The target was cytochrome c oxidase subunit III from Arcobacter, possibly just one domain of it. The site was a partly helical surface where aromatic side chains lay among lysines and acidic residues, bordered by loops.

Target sequence: MINNSFITDYEYGAMLYENPRGIGCNKCHDRGDKSVIIAKYKNKKNETKTLNSPAINNVPFEKFVDVLTTKRGSSNIMPSYFLTNDEIKSIYFYLKNLKK

The binder was an antibody Fv with a heavy chain (HC) and a light chain (LC), each numbered sequentially. Residues without an HC or LC label belong to the target.

Starting binder: VH: EVQLQESGPSLVKPSQTLSLTCSVTGDSITRMTWSWIRKFPGNKLEYMGYIGRDGDAEYHPSLKSRISITRDTSKNQHYLQLSSVTTEDTATYYCANGSLEYWGEGTLVTVSA VL: DIVLTQSPATLSVTPGDSVSLSCRASQSIGVELHWYQQKSHESPRLLIKYADLLASGIPSRFSGSGSGTDFTLSINSVETEDFGMYFCQQDRTDNYTFGGGTKLEIK

Nothing was measured in the lab: every structure and every effect on binding was a computer prediction. Each design was built on, and compared with, the best one so far, called the baseline.

The first design was LC Asp91→His, in CDR-L3, where the aspartate lay against the target's Lys96 and hydrogen-bonded to it through its backbone. Predicted binding fell far below the baseline. No reliable pose emerged, but losing a negative charge beside a lysine was a plausible cause.

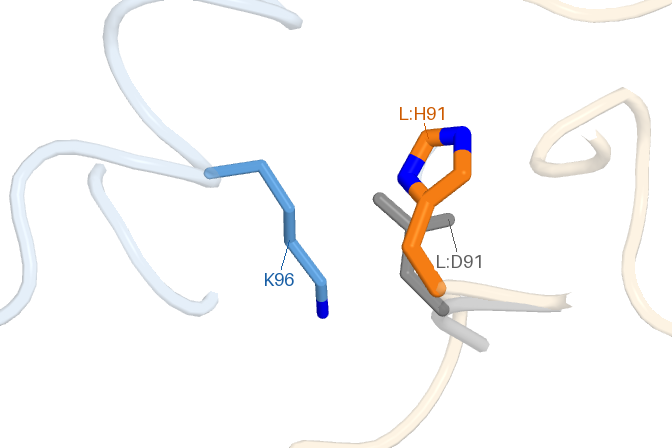
LC Asp91→His, overlaid on the earlier pose near target Lys96, with the old side chain gray, the new one orange and target residues blue. Here and below, any dashes link polar atoms that lie close in one sampled model; some don't hold up in repeat predictions, and the text doesn't count them.

Next came HC Thr33→Leu + LC Glu32→Asp + LC Asp52→Trp. The threonine had touched Lys99, the glutamate had rested on Phe61 near Glu62, and the aspartate had formed a salt bridge with Lys89 near Asp86. The predicted effect was severely detrimental. The complex could not be modelled confidently; trading a salt bridge for a bulky ring may have hurt, but no mutation could be singled out.

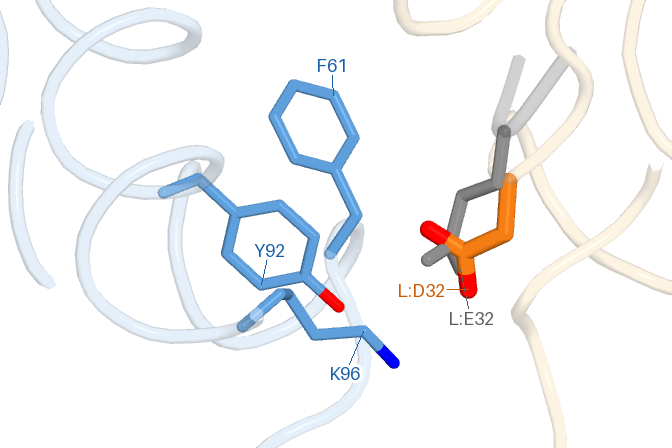
LC Glu32→Asp with target Phe61, Tyr92 and Lys96.

HC Gly98→Asn + LC Ile29→Val changed a CDR-H3 glycine that only grazed Asn97 and Lys99, and a CDR-L1 isoleucine with no stable target contact. Predicted binding was greatly improved, and this became the baseline. HC Asn98 packed against Tyr10 and hydrogen-bonded to the backbone of Asn97, while LC Val29 still made no stable contact. The added amide was the likelier contributor, though it was not tested alone.

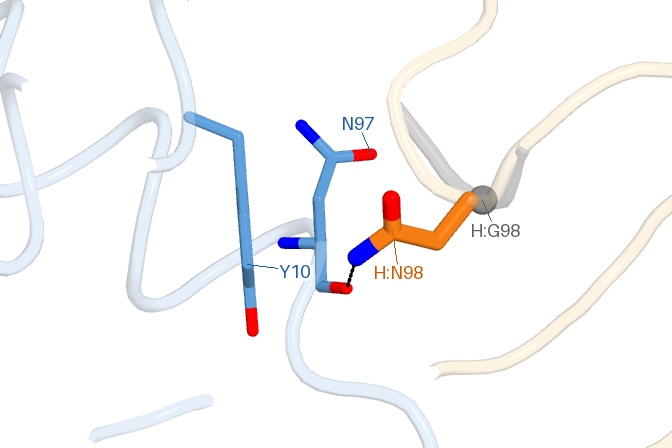
HC Gly98→Asn with target Tyr10 and Asn97.

HC Ser99→Ala removed a hydroxyl from a CDR-H3 residue lying against Tyr10, Phe93 and Asn97. Predicted binding rose, and the alanine was carried forward. It kept the Phe93 contact and hydrogen-bonded to Asn97 through its backbone, while HC Met32 settled against Tyr10 and Asn97. A small nonpolar group probably suited this aromatic neighborhood better, even though some polar contacts elsewhere disappeared.

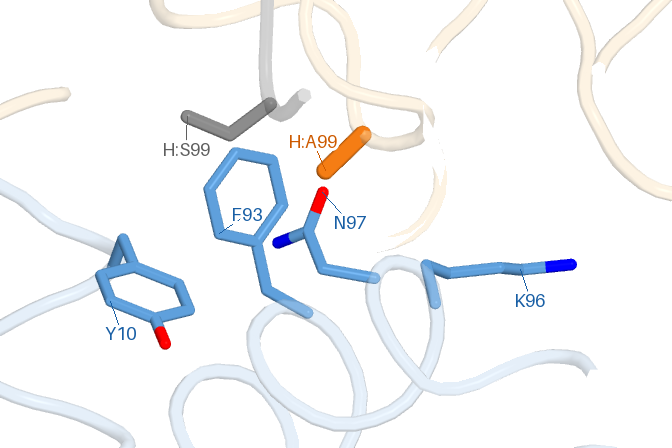
HC Ser99→Ala with target Tyr10, Phe93, Lys96 and Asn97.

HC Asn98→Gly + HC Ala99→Val + HC Glu101→Gln all fell in CDR-H3. The asparagine now bonded to Lys96's backbone and to Asn97, the alanine touched Phe93 and Asn97, and the glutamate lay on Thr8, Asp9 and Phe93, bonding to the backbone of Asp9 and Tyr10. The computed effect was detrimental. The valine touched more of the target, and the glutamine removed a like-charge pairing with Asp9, but the bonds to the backbone of Asp9, Tyr10 and Lys96 were gone. Those losses may have outweighed the relief.

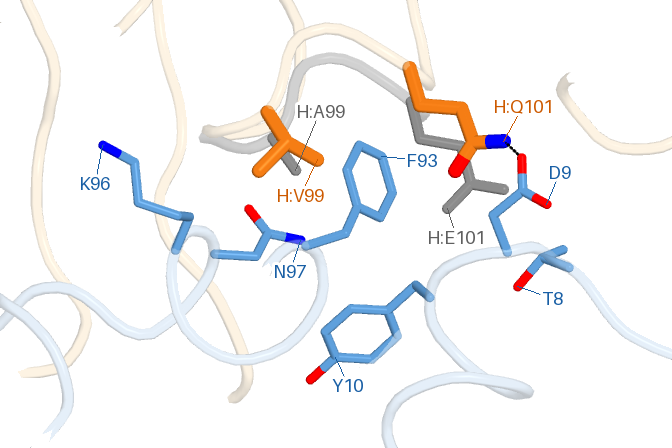
HC Glu101→Gln + HC Ala99→Val with target Thr8, Asp9, Tyr10, Phe93, Lys96 and Asn97.

In HC Gly52→Tyr + HC Tyr102→Trp + LC Ala55→Ser, the glycine had scarcely reached Lys99 and Lys100, the tyrosine had lain on Thr8 and Tyr10 with a hydrogen bond to Thr8, and the alanine had just brushed Asp9. Predicted binding was improved, and all three joined the baseline. HC Tyr52 packed against Asp33, Leu98, Lys99 and Lys100 and hydrogen-bonded to Asp33. HC Trp102 kept the packing without the hydrogen bond, LC Ser55 bonded to Asp9, and HC Asp56 gained a salt bridge with Lys100. Filling out these loose contacts probably helped, though the credit could not be divided.

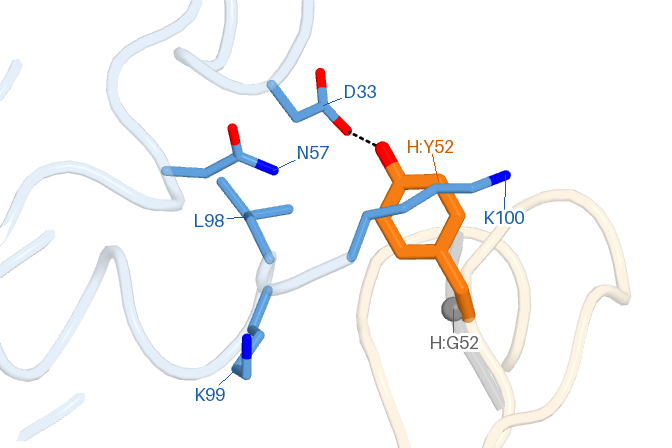
HC Gly52→Tyr with target Asp33, Leu98, Lys99 and Lys100.

HC Arg53→Tyr + HC Trp102→Ile replaced a CDR-H2 arginine that paired with Asp33 near the target's Arg31, and the ring lying on Thr8 and Tyr10. Predicted binding dropped below the baseline. The tyrosine hydrogen-bonded to both Arg31 and Asp33, but the isoleucine reached only Thr8. Losing either the salt bridge or the aromatic contact with Tyr10 could have been responsible.

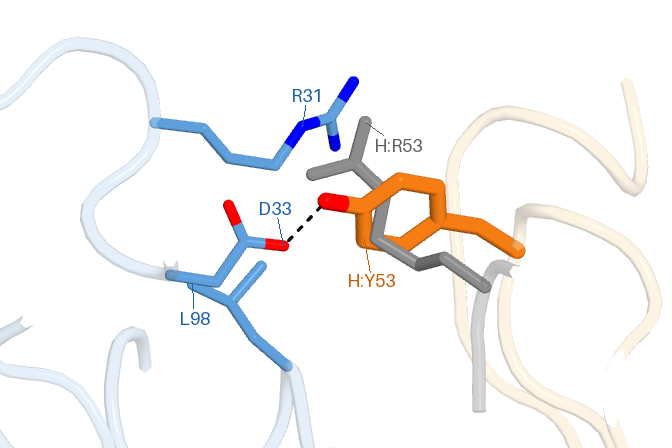
HC Arg53→Tyr with target Arg31, Asp33 and Leu98.

HC Tyr52→Gly + LC Tyr50→Asn + LC Leu53→Ile altered both second CDRs. HC Tyr52 had spanned Asp33 and Leu98 through Lys100, LC Tyr50 had nestled among Phe61, Lys89, Tyr92 and Phe93, and the leucine had touched Asp86 and Lys89. The modelled effect was strongly detrimental. The isoleucine kept its contacts, but the glycine hardly reached Lys100 and the asparagine held only Lys89. Two broad packing surfaces had gone at once, which likely explained the drop.

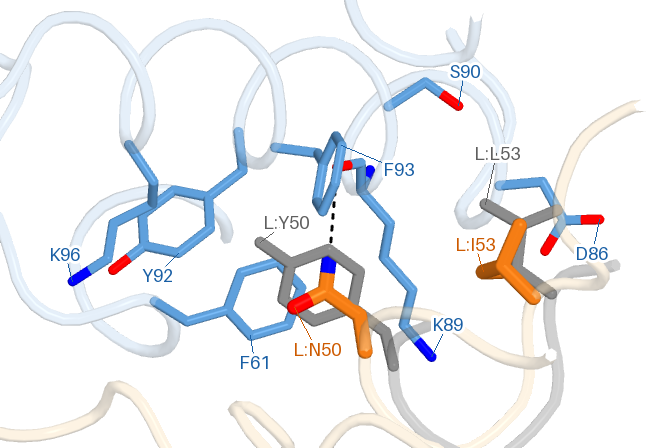
LC Tyr50→Asn + LC Leu53→Ile with target Phe61, Asp86, Lys89, Tyr92 and Phe93.

HC Ala99→Phe enlarged a residue that touched Phe93 and Lys96 and bonded to Asn97 through its backbone. Predicted binding was badly impaired. The ring contacted Tyr10, Phe93, Lys96 and Asn97, but the backbone bond vanished, and HC Tyr52 lost hold of Asp33. The ring was probably too large for the space, so touching more residues came at the cost of the surrounding fit.

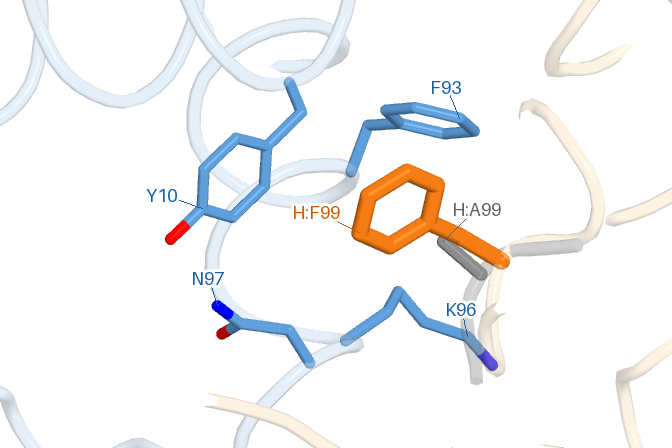
HC Ala99→Phe with target Tyr10, Phe93, Lys96 and Asn97.

LC Tyr50→Arg changed only the tyrosine set among Phe61, Lys89, Tyr92 and Phe93. Predicted binding went down sharply, and no dependable pose was found. A flexible, positive side chain was presumably a poor substitute for a ring among aromatic residues, especially beside a lysine.

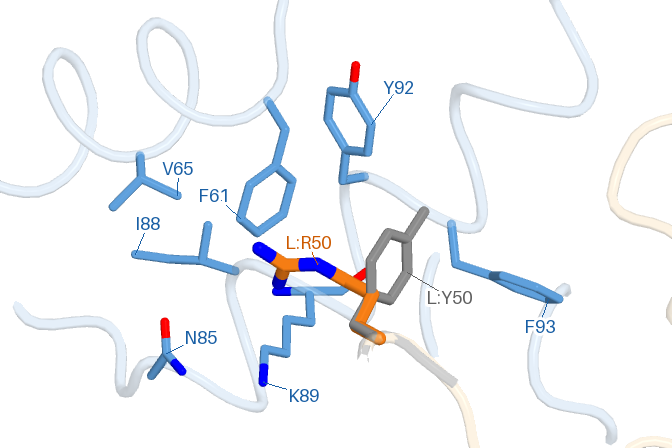
LC Tyr50→Arg, overlaid on the earlier pose, with target Phe61, Lys89, Tyr92 and Phe93.

LC Ser55→Lys + LC Ser56→Arg replaced two CDR-L2 serines that both hydrogen-bonded to Asp9, the second also bonding to Ile7's backbone. The predicted effect was neutral, so the baseline stood. The lysine lay against Asp9, while the arginine kept the backbone bond to Asp9 and reached Tyr12. Neither formed a salt bridge, and the new packing may simply have offset the lost hydrogen bonds.

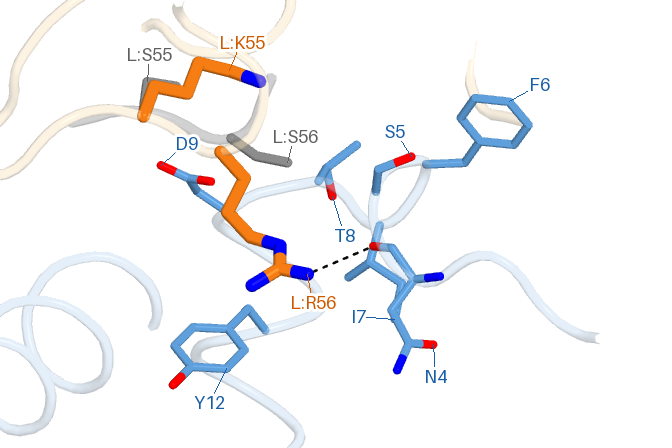
LC Ser55→Lys + LC Ser56→Arg with target Ile7, Asp9 and Tyr12.

HC Arg31→Asp reversed the charge of a CDR-H1 residue that sat close to the target's own Arg31 and bonded to it through its backbone. Predicted binding was preserved, and the baseline was kept. The backbone bond survived and the like-charge pairing disappeared, but no salt bridge formed. The side chain's charge apparently mattered little here.

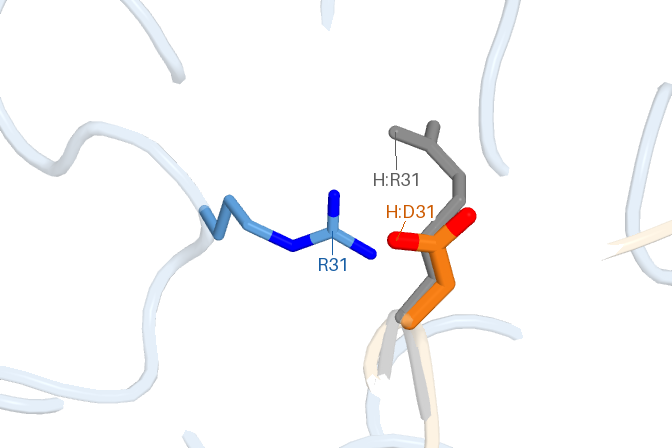
HC Arg31→Asp with target Arg31.

HC Tyr52→Phe + HC Arg53→Ile removed the tyrosine's hydrogen-bonding hydroxyl and the arginine's charge, both of which engaged Asp33. Predicted binding stayed level with the baseline, which was retained. The phenylalanine still covered Leu98, Lys99 and Lys100, and the isoleucine touched Asp33. Polar bonds to Asp33 thus seemed dispensable, pointing more toward HC Trp102→Ile than the lost salt bridge in the earlier HC Arg53→Tyr design.

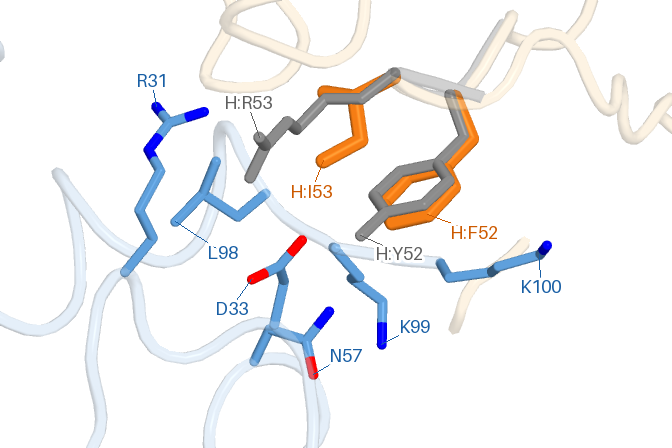
HC Tyr52→Phe + HC Arg53→Ile with target Arg31, Asp33, Leu98, Lys99 and Lys100.

HC Arg53→Tyr + LC Leu53→Arg replaced the arginine paired with Asp33 and the leucine resting on Asp86 and Lys89. The computed effect was highly detrimental. The tyrosine hydrogen-bonded to Asp33, and the new arginine made a salt bridge with Asp9 and hydrogen bonds to Ser90 and Asp86's backbone. These attractive contacts did not explain the result, although packing on Lys89 and two heavy-chain hydrogen bonds were lost.

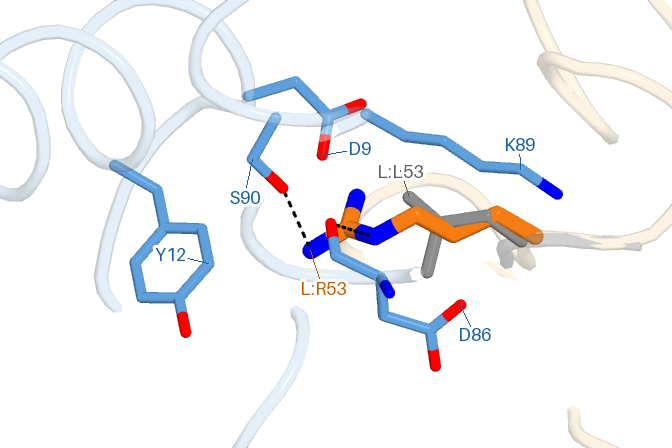
LC Leu53→Arg with target Asp9, Asp86, Lys89 and Ser90.

HC Thr33→Trp + HC Arg53→Asp + LC Tyr50→Trp changed a threonine bonded to the backbone of Asn97 and Lys99, the arginine paired with Asp33, and the tyrosine among Phe61, Tyr92 and Phe93. Predicted binding was severely impaired, leaving no trustworthy pose. Either tryptophan could have crowded its site, and the aspartate could have repelled Asp33.

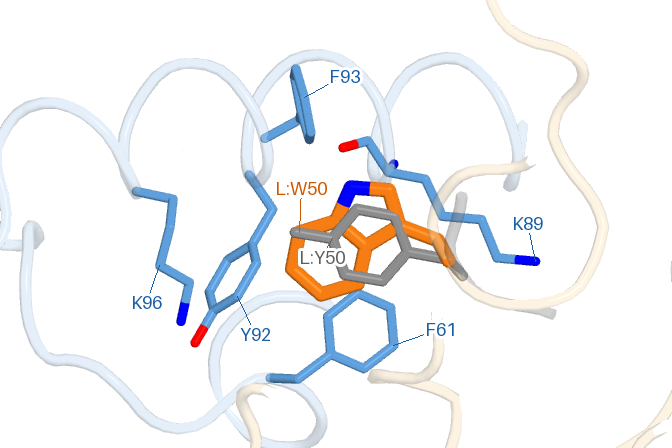
LC Tyr50→Trp, overlaid on the earlier pose, with target Phe61, Lys89, Tyr92, Phe93 and Lys96.

HC Tyr52→Asp put a short acid in place of the ring spanning Asp33, Leu98, Lys99 and Lys100. Predicted binding was flat, and the tyrosine stayed. The aspartate touched only Lys100, HC Tyr50 gained a bond to that lysine's backbone, and HC Asp56 lost its salt bridge. A ring was apparently optional here, which cast more suspicion on LC Tyr50→Asn in the design that had removed both tyrosines.

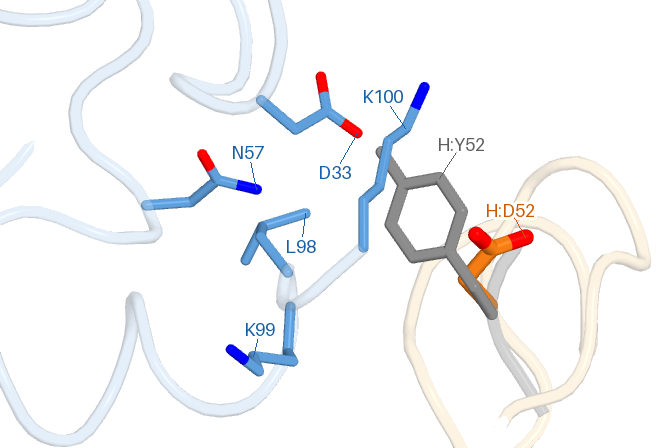
HC Tyr52→Asp with target Asp33, Leu98, Lys99 and Lys100.

HC Asp56→Glu + LC Leu53→Phe enlarged the aspartate paired with Lys100 and the leucine on Asp86 and Lys89. The predicted effect was neutral, and neither was adopted. The glutamate kept the salt bridge, while the phenylalanine kept the leucine's contacts and added Ser90. Both positions seemed to accept a larger residue of similar chemistry.

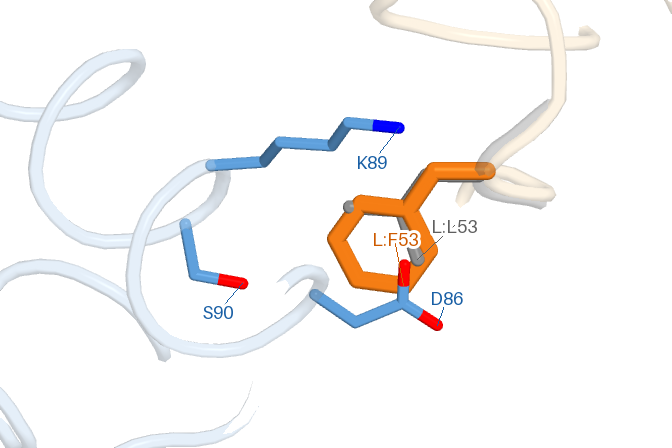
LC Leu53→Phe with target Asp86, Lys89 and Ser90.

The best design overall carried HC Gly52→Tyr + HC Gly98→Asn + HC Ser99→Ala + HC Tyr102→Trp + LC Ile29→Val + LC Ala55→Ser. It had a confidently modelled interface and was predicted to bind far better than the starting antibody.

Final binder: VH: EVQLQESGPSLVKPSQTLSLTCSVTGDSITRMTWSWIRKFPGNKLEYMGYIYRDGDAEYHPSLKSRISITRDTSKNQHYLQLSSVTTEDTATYYCANNALEWWGEGTLVTVSA VL: DIVLTQSPATLSVTPGDSVSLSCRASQSVGVELHWYQQKSHESPRLLIKYADLLSSGIPSRFSGSGSGTDFTLSINSVETEDFGMYFCQQDRTDNYTFGGGTKLEIK

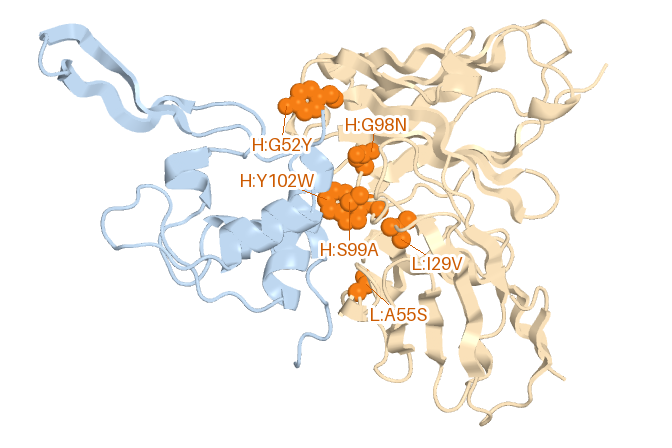
The whole final complex, with the target pale blue, the binder pale orange and side chains that differ from the start as orange spheres.

The predictions favored an interface centered on the target's Phe93, Lys96 and Asn97, flanked by Tyr10 and Phe61. The clearest preferences, from single mutations, were tyrosine at LC 50 among the aromatic residues, aspartate at LC 91 beside Lys96, and a small nonpolar alanine at HC 99. Combined mutations suggested asparagine at HC 98 and glutamate at HC 101 to bond with the target's backbone, a large aromatic at HC 102 against Tyr10, and a nonpolar residue at LC 53. Acids at LC 52 and HC 56 complemented Lys89 and Lys100, while HC 31, HC 52, LC 55 and LC 56 tolerated quite different side chains.

The changes to avoid, on these predictions, were a bulky ring at HC 99, arginine at LC 50 and histidine at LC 91. Larger residues at HC 33, tyrosine at HC 53 and arginine at LC 53 were also suspect, though they were only ever tested alongside other mutations.